An aspartate with a free negative charge stands in a loop of the target, a bacterial SnoaL-like domain-containing protein. The site around it includes a helix, hydrophobic strand residues and a second loop bearing lysines.

Target: MSLEEKIVSAVHTYLASFERKDLDAIIDLYADDCWIEDPVGSDRKVGKPALREFYQIAMDAGAKGTLESEIRVAGNEAAFAFCIEIETKKGPMTINPIDVMTFNEEGKITSMRAFFGPRNQRMV

Starting nanobody, numbered sequentially along the chain: QVQLQESGGGLVQAGGSLRLSCAKSGRSSSIQVWGWFRQAPGKEREFVAAILGGDRNTNYADSVKGRFTILRDKGMNTAYLQMNSLEPEDTAVYYCAANRLFFFDEEVFEFWGQGTQVTVSS

Modelled complex:
């Protein structure tokens, strides 16, 4: 597979893993020397142990991820818009981020930054 | 389990300033959202301010814009509410709230403090 094909496949697996609650699948998309900012401006979470904790919270909350745009790939980087839907006591709520990811030559995520703020969340 | 404790409430004259603190304790994941709410006697609890992730990702009730500032200490597990130009109408019990998820809606905040009284005299 080309690097581009690996990147597109990784983004699809990333989103699909939330509903499946497949923590190992989402963590295996990352390189060992990875970090995330989610949302941008938050304290960075560095390395797979921190990421396991982060994604487990989303999965415990019943997150479902749905792609809302074509995946833009340029070199070793990708950007895409998507929706995360979570069930709450008040009903379903959504966040509509744009993620920007960087990848290594093996197609593993080296960084992820999620762009969203208070204007990008809604009760459904 | 995360526990939140407010401090810094008290009596202040109109036009004065007060800074509330909210300390998180217990073993927990990172907090994604900090919020401040307030409840005056005989009224429903109302939103005051929230901070989502970074220092600039903030939201305020219209009644406090320009007078109140929500802040957090990175790595210190503490949030603050700086209240300037206080008015008697700001008199209320102030509650801090926190969430591991990214929502700031009152009904979905996971953790709440006990509240601290702020009284603004004429």

The aspartate, target Asp43, begins paired with Arg72 of the nanobody framework, while CDR3 lays three phenylalanines across the site. All structures and binding outcomes here are computed, not measured.

## Variant 1

Under Ser29Gly/Asp105Glu, the interface is predicted to become neither stronger nor weaker. Position 29 in CDR1 gives up its hydrogen bond to target Glu53. In CDR3, Glu105 loses the salt bridge to target Lys90 and lies against Met93 and Met123. The starting design remains the current lead.

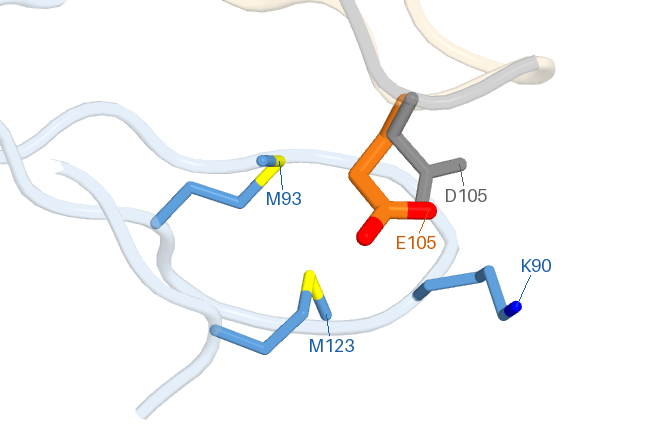
Asp105Glu near target Lys90, Met93 and Met123, with the old side chain gray, the new one orange and target residues blue. Only one of the repeated predictions is pictured each time, with dashes for its possible hydrogen bonds; some don't hold up in repeat predictions, and the text doesn't count them.

## Variant 2

Ser30Glu/Phe103His reads as a predicted loss for binding. Glu30 brings negative charge close to target Asp43. Phe103 had covered target Ile86, Met93, Thr94, Ile95 and Gln121, whereas the more polar histidine keeps only Met93. Either repulsion or lost hydrophobic contact could be responsible.

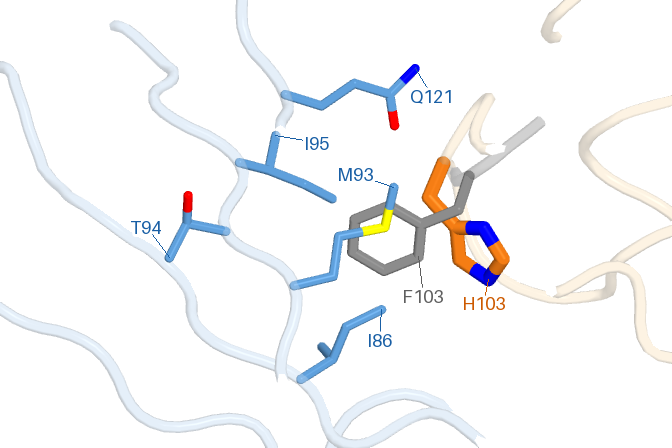
Phe103His beside target Ile86, Met93 and Ile95.

## Variant 3

As far as modelled binding goes, Gly53Ser is detrimental. Where glycine only grazed the target loop, this CDR2 serine hydrogen-bonds to Asp43 and its backbone. However, binder Leu52 and Asn57 lose their hold on the target strand around Phe116, which may outweigh the new bonds.

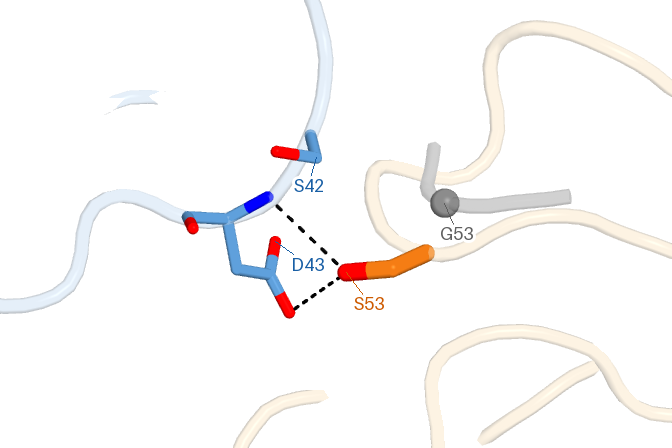
Gly53Ser by target Ser42 and Asp43, with the old binder laid onto the new pose.

## Variant 4

The predicted outcome for Gly53Ser/Phe102Tyr, against the current lead, is a gain, and both substitutions are carried forward. The pose shifts, with Ser53 resting against target Asp43 and binder Gly54 bonding to it through the backbone. Tyr102 keeps target Pro39 and the backbone bond to Gln121, trading Asp38, Phe54, Ile95 and Phe116 for Ser42. Since serine alone fares worse, tyrosine makes the difference in this background, perhaps because its hydroxyl suits the loop's polar edge.

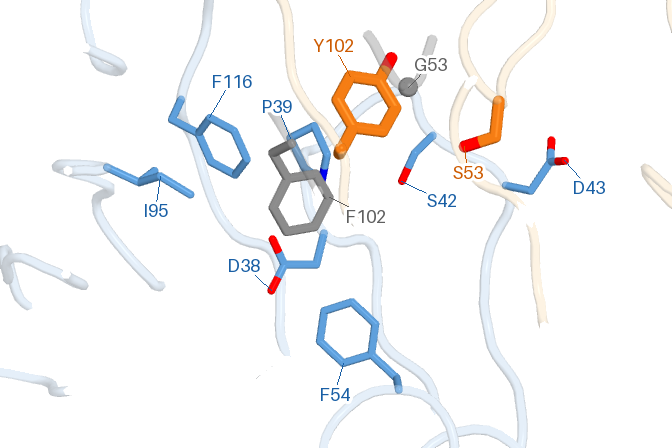
Phe102Tyr and Gly53Ser around target Pro39, Ser42, Asp43 and Phe116.

## Variant 5

The computed verdict on Gly54Asn/Val108Met is detrimental. Met108 extends valine's contact with target Thr88 to Ile86 and Met93. Asn54, though, meets target Gly41 instead of bonding to Asp43, and binder Arg72 loses its salt bridge. Weaker anchoring at Asp43 is a plausible cause.

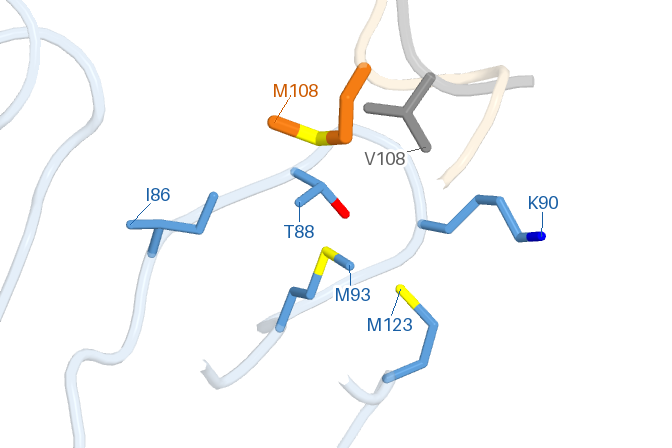
Val108Met near target Ile86, Thr88 and Met93.

## Variant 6

Under Val108Leu, the interface is expected to become stronger, making this the current lead. Valine reached only target Thr88; leucine adds Lys89 and Lys90, and binder Ser53 gains a bond to the Asp43 backbone. Lysines have long hydrocarbon stems, which the longer leucine probably exploits.

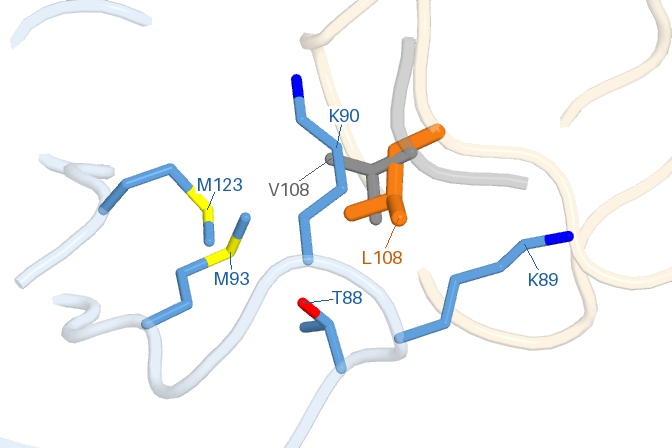
Val108Leu against target Thr88, Lys89 and Lys90.

## Variant 7

Phe103Ile/Glu107Asp looks like a non-event for predicted binding. Ile103 retains target Met93 but loses Ile86 and Thr88, while Asp107 turns a glancing contact with target Lys90 into a salt bridge. The effects may cancel, or both may be small. Neither substitution is kept.

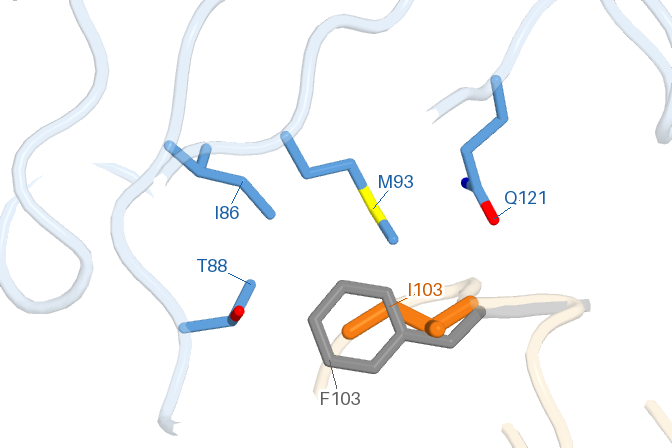
Phe103Ile near target Ile86, Thr88 and Met93.

## Variant 8

For modelled binding, Gln32Glu/Phe103Leu is beneficial, and the pair joins the current lead. Gln32 in CDR1 hardly reached target Lys45, but the similarly sized glutamate forms a salt bridge with it. Leu103 only brushes target Ile86, Met93 and Gln121, making less contact than phenylalanine did. The charge pair is the likelier source of the gain, although neither substitution is tested alone.

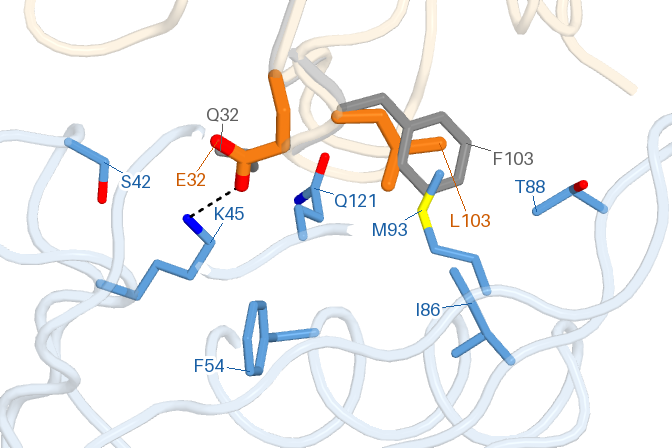
Gln32Glu and Phe103Leu with target Lys45, Ile86 and Met93.

## Variant 9

Against the current lead, Tyr102Met/Leu103Pro is a large predicted loss. Met102 holds only target Pro39, surrendering Ser42, Phe116 and the backbone bond to Gln121. Pro103 touches target Met93, but proline restricts the backbone and lacks an amide hydrogen. Both the missing aromatic ring and an altered CDR3 shape could contribute.

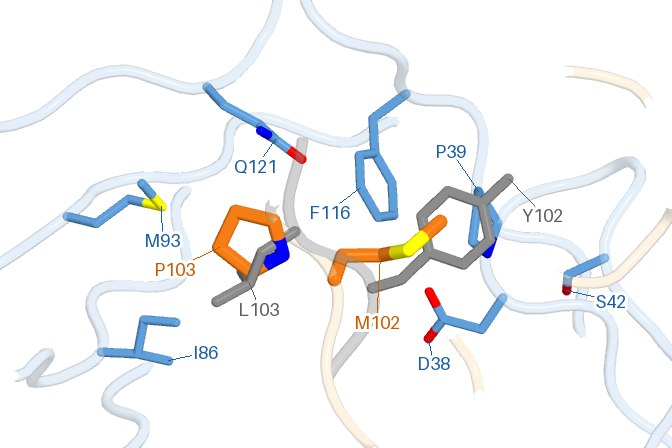
Tyr102Met and Leu103Pro among target Pro39, Met93, Phe116 and Gln121.

## Variant 10

The computed verdict on Ser30Asp/Leu101Val is strongly detrimental. Asp30 makes no steady contact, and the backbone bonds from binder positions 29 and 30 to target Glu53 disappear, as does the Gly54 bond to Asp43. The shorter Val101 scarcely reaches target Ile57. Repulsion from the acidic surface and thinner helix contact are both plausible explanations.

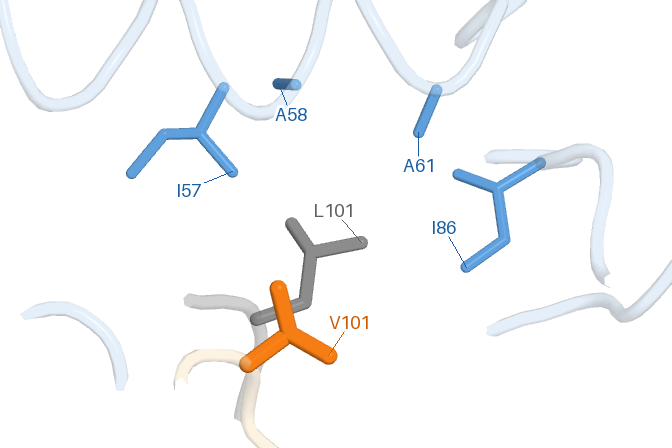
Leu101Val facing target Ile57, Ala58 and Ala61.

## Variant 11

Under Phe104Tyr/Leu108Ile, predicted binding stays about the same, and the current lead stands. Tyr104 reproduces phenylalanine's contacts with target Phe116, Gly117, Pro118 and Gln121, including the backbone bond, so the shared ring seems sufficient. Ile108 keeps target Thr88 and Lys90 but loses Lys89 and Met93, while binder Glu110 gains a backbone bond to Lys89.

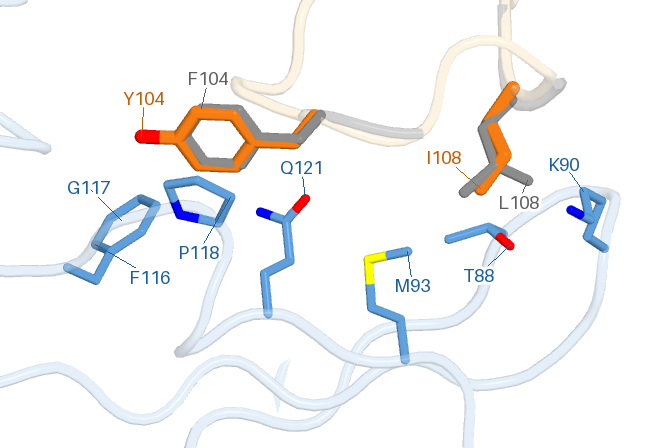
Phe104Tyr and Leu108Ile with target Thr88, Lys90, Phe116 and Pro118.

## Variant 12

Gly54Gln/Phe109Gln reads as a large loss for predicted binding. Position 109 only skims target Lys89 with either side chain. Gln54, like asparagine earlier, exchanges the backbone bond to target Asp43 for contact with Gly41, and binder Ser53 loses its close fit against Asp43. The CDR2 substitution is the likelier cause.

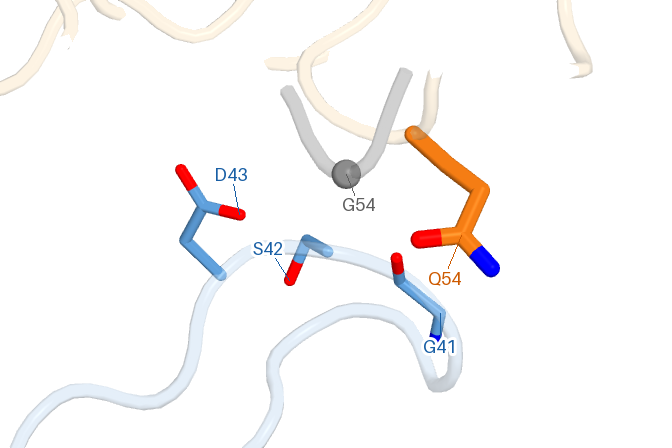
Gly54Gln beside target Gly41, Ser42 and Asp43.

## Variant 13

As far as modelled binding goes, Ser29Gly/Gly54Gln is highly detrimental. Gly29 preserves the backbone bond to target Glu53, though binder Ser30 loses its own. Gln54 again sits against target Gly41, and both it and Ser53 let go of Asp43. The repetition suggests that this turn needs glycine's small size or backbone freedom.

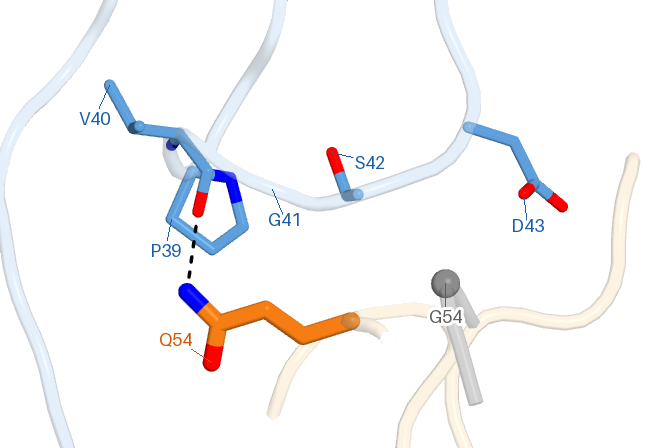
Gly54Gln along the target loop from Pro39 to Asp43.

## Variant 14

The predicted outcome for Arg100His/Leu108Met is a loss relative to the current lead. His100 touches target Ile57, as arginine did. Met108 keeps target Thr88 and Lys90 but drops Lys89 and Met93, and the salt bridge from binder Glu107 to Lys90 goes. Isoleucine gave up the same two contacts without evident cost, so those alone do not explain the result.

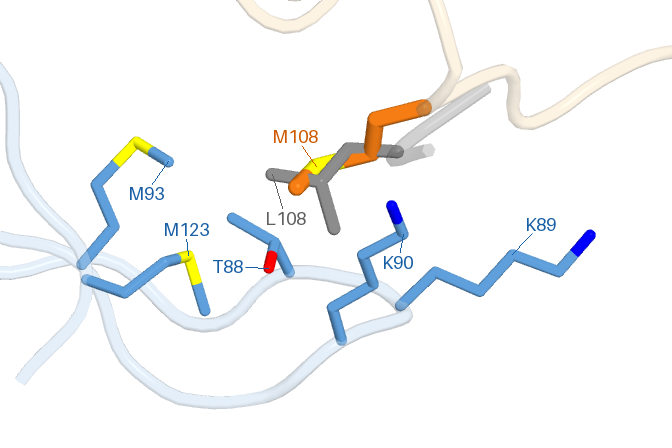
Leu108Met near target Thr88, Lys89, Lys90 and Met93.

## Variant 15

The computed verdict on Ser53Tyr/Gly54Gln is severely detrimental. Tyr53 spreads over target Pro39, Gly41 and Ser42, abandoning serine's bond to the Asp43 backbone, while Gln54 is left with a faint touch on Asp43. The added surface apparently cannot replace those hydrogen bonds, but tyrosine's own share is unclear.

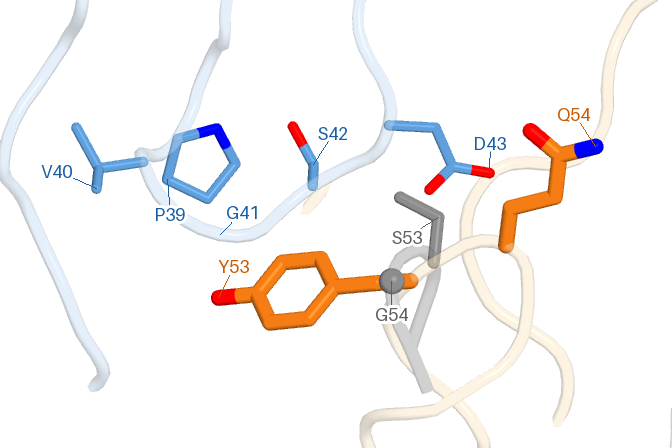
Ser53Tyr and Gly54Gln beside target Pro39, Gly41, Ser42 and Asp43.

## Variant 16

Under Glu107Asp, the interface is predicted to be neither stronger nor weaker, and the substitution is not kept. Both acids form a salt bridge with target Lys90, whose flexible side chain can probably accommodate either length.

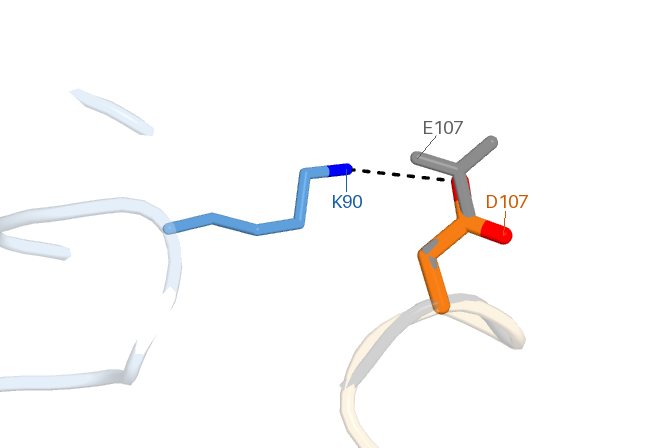
Glu107Asp facing target Lys90.

## What the target asks of a binder

The best design is variant 8, carrying Gln32Glu/Gly53Ser/Phe102Tyr/Val108Leu/Phe103Leu. Its interface is modelled with confidence, and it is predicted to bind far better than the start.

Final nanobody: QVQLQESGGGLVQAGGSLRLSCAKSGRSSSIEVWGWFRQAPGKEREFVAAILSGDRNTNYADSVKGRFTILRDKGMNTAYLQMNSLEPEDTAVYYCAANRLYLFDEELFEFWGQGTQVTVSS

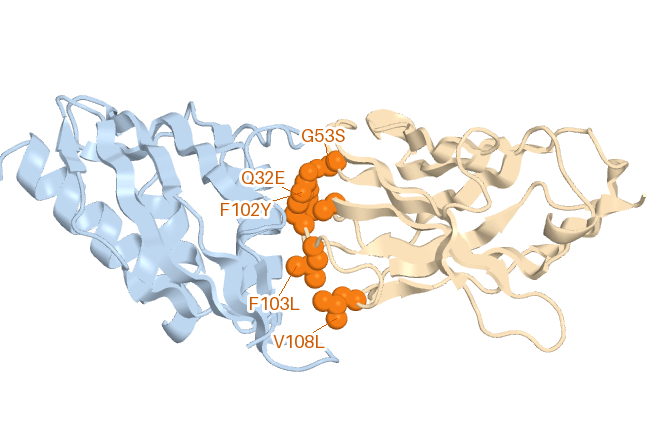
The final complex, with the target pale blue, the binder pale orange and side chains that differ from the start as orange spheres.

The predictions favor a compact CDR2 against target Asp43, with Gly54 bonding through its backbone, Arg72 supplying positive charge, and Ser53 accompanied by Tyr102. In CDR3, they favor aromatic rings at 102 and 104, spanning target Pro39 and Phe116 through Gln121, with backbone bonds to the latter. Position 103 can do without a ring. Leucine suits position 101 against target Ile57, and leucine, or possibly isoleucine, suits 108 along the Thr88 loop.

Acidic side chains fit where they face lysines: binder Glu32 opposite target Lys45, and positions 105 and 107 opposite Lys90. The predictions argue against acids at binder position 30, near target Asp43 and Glu53, and against replacing Gly54 with asparagine or glutamine. They also discourage Met102 with Pro103, and methionine at 108. All of these cautions come from paired substitutions, and the one for Gly54 recurs most consistently.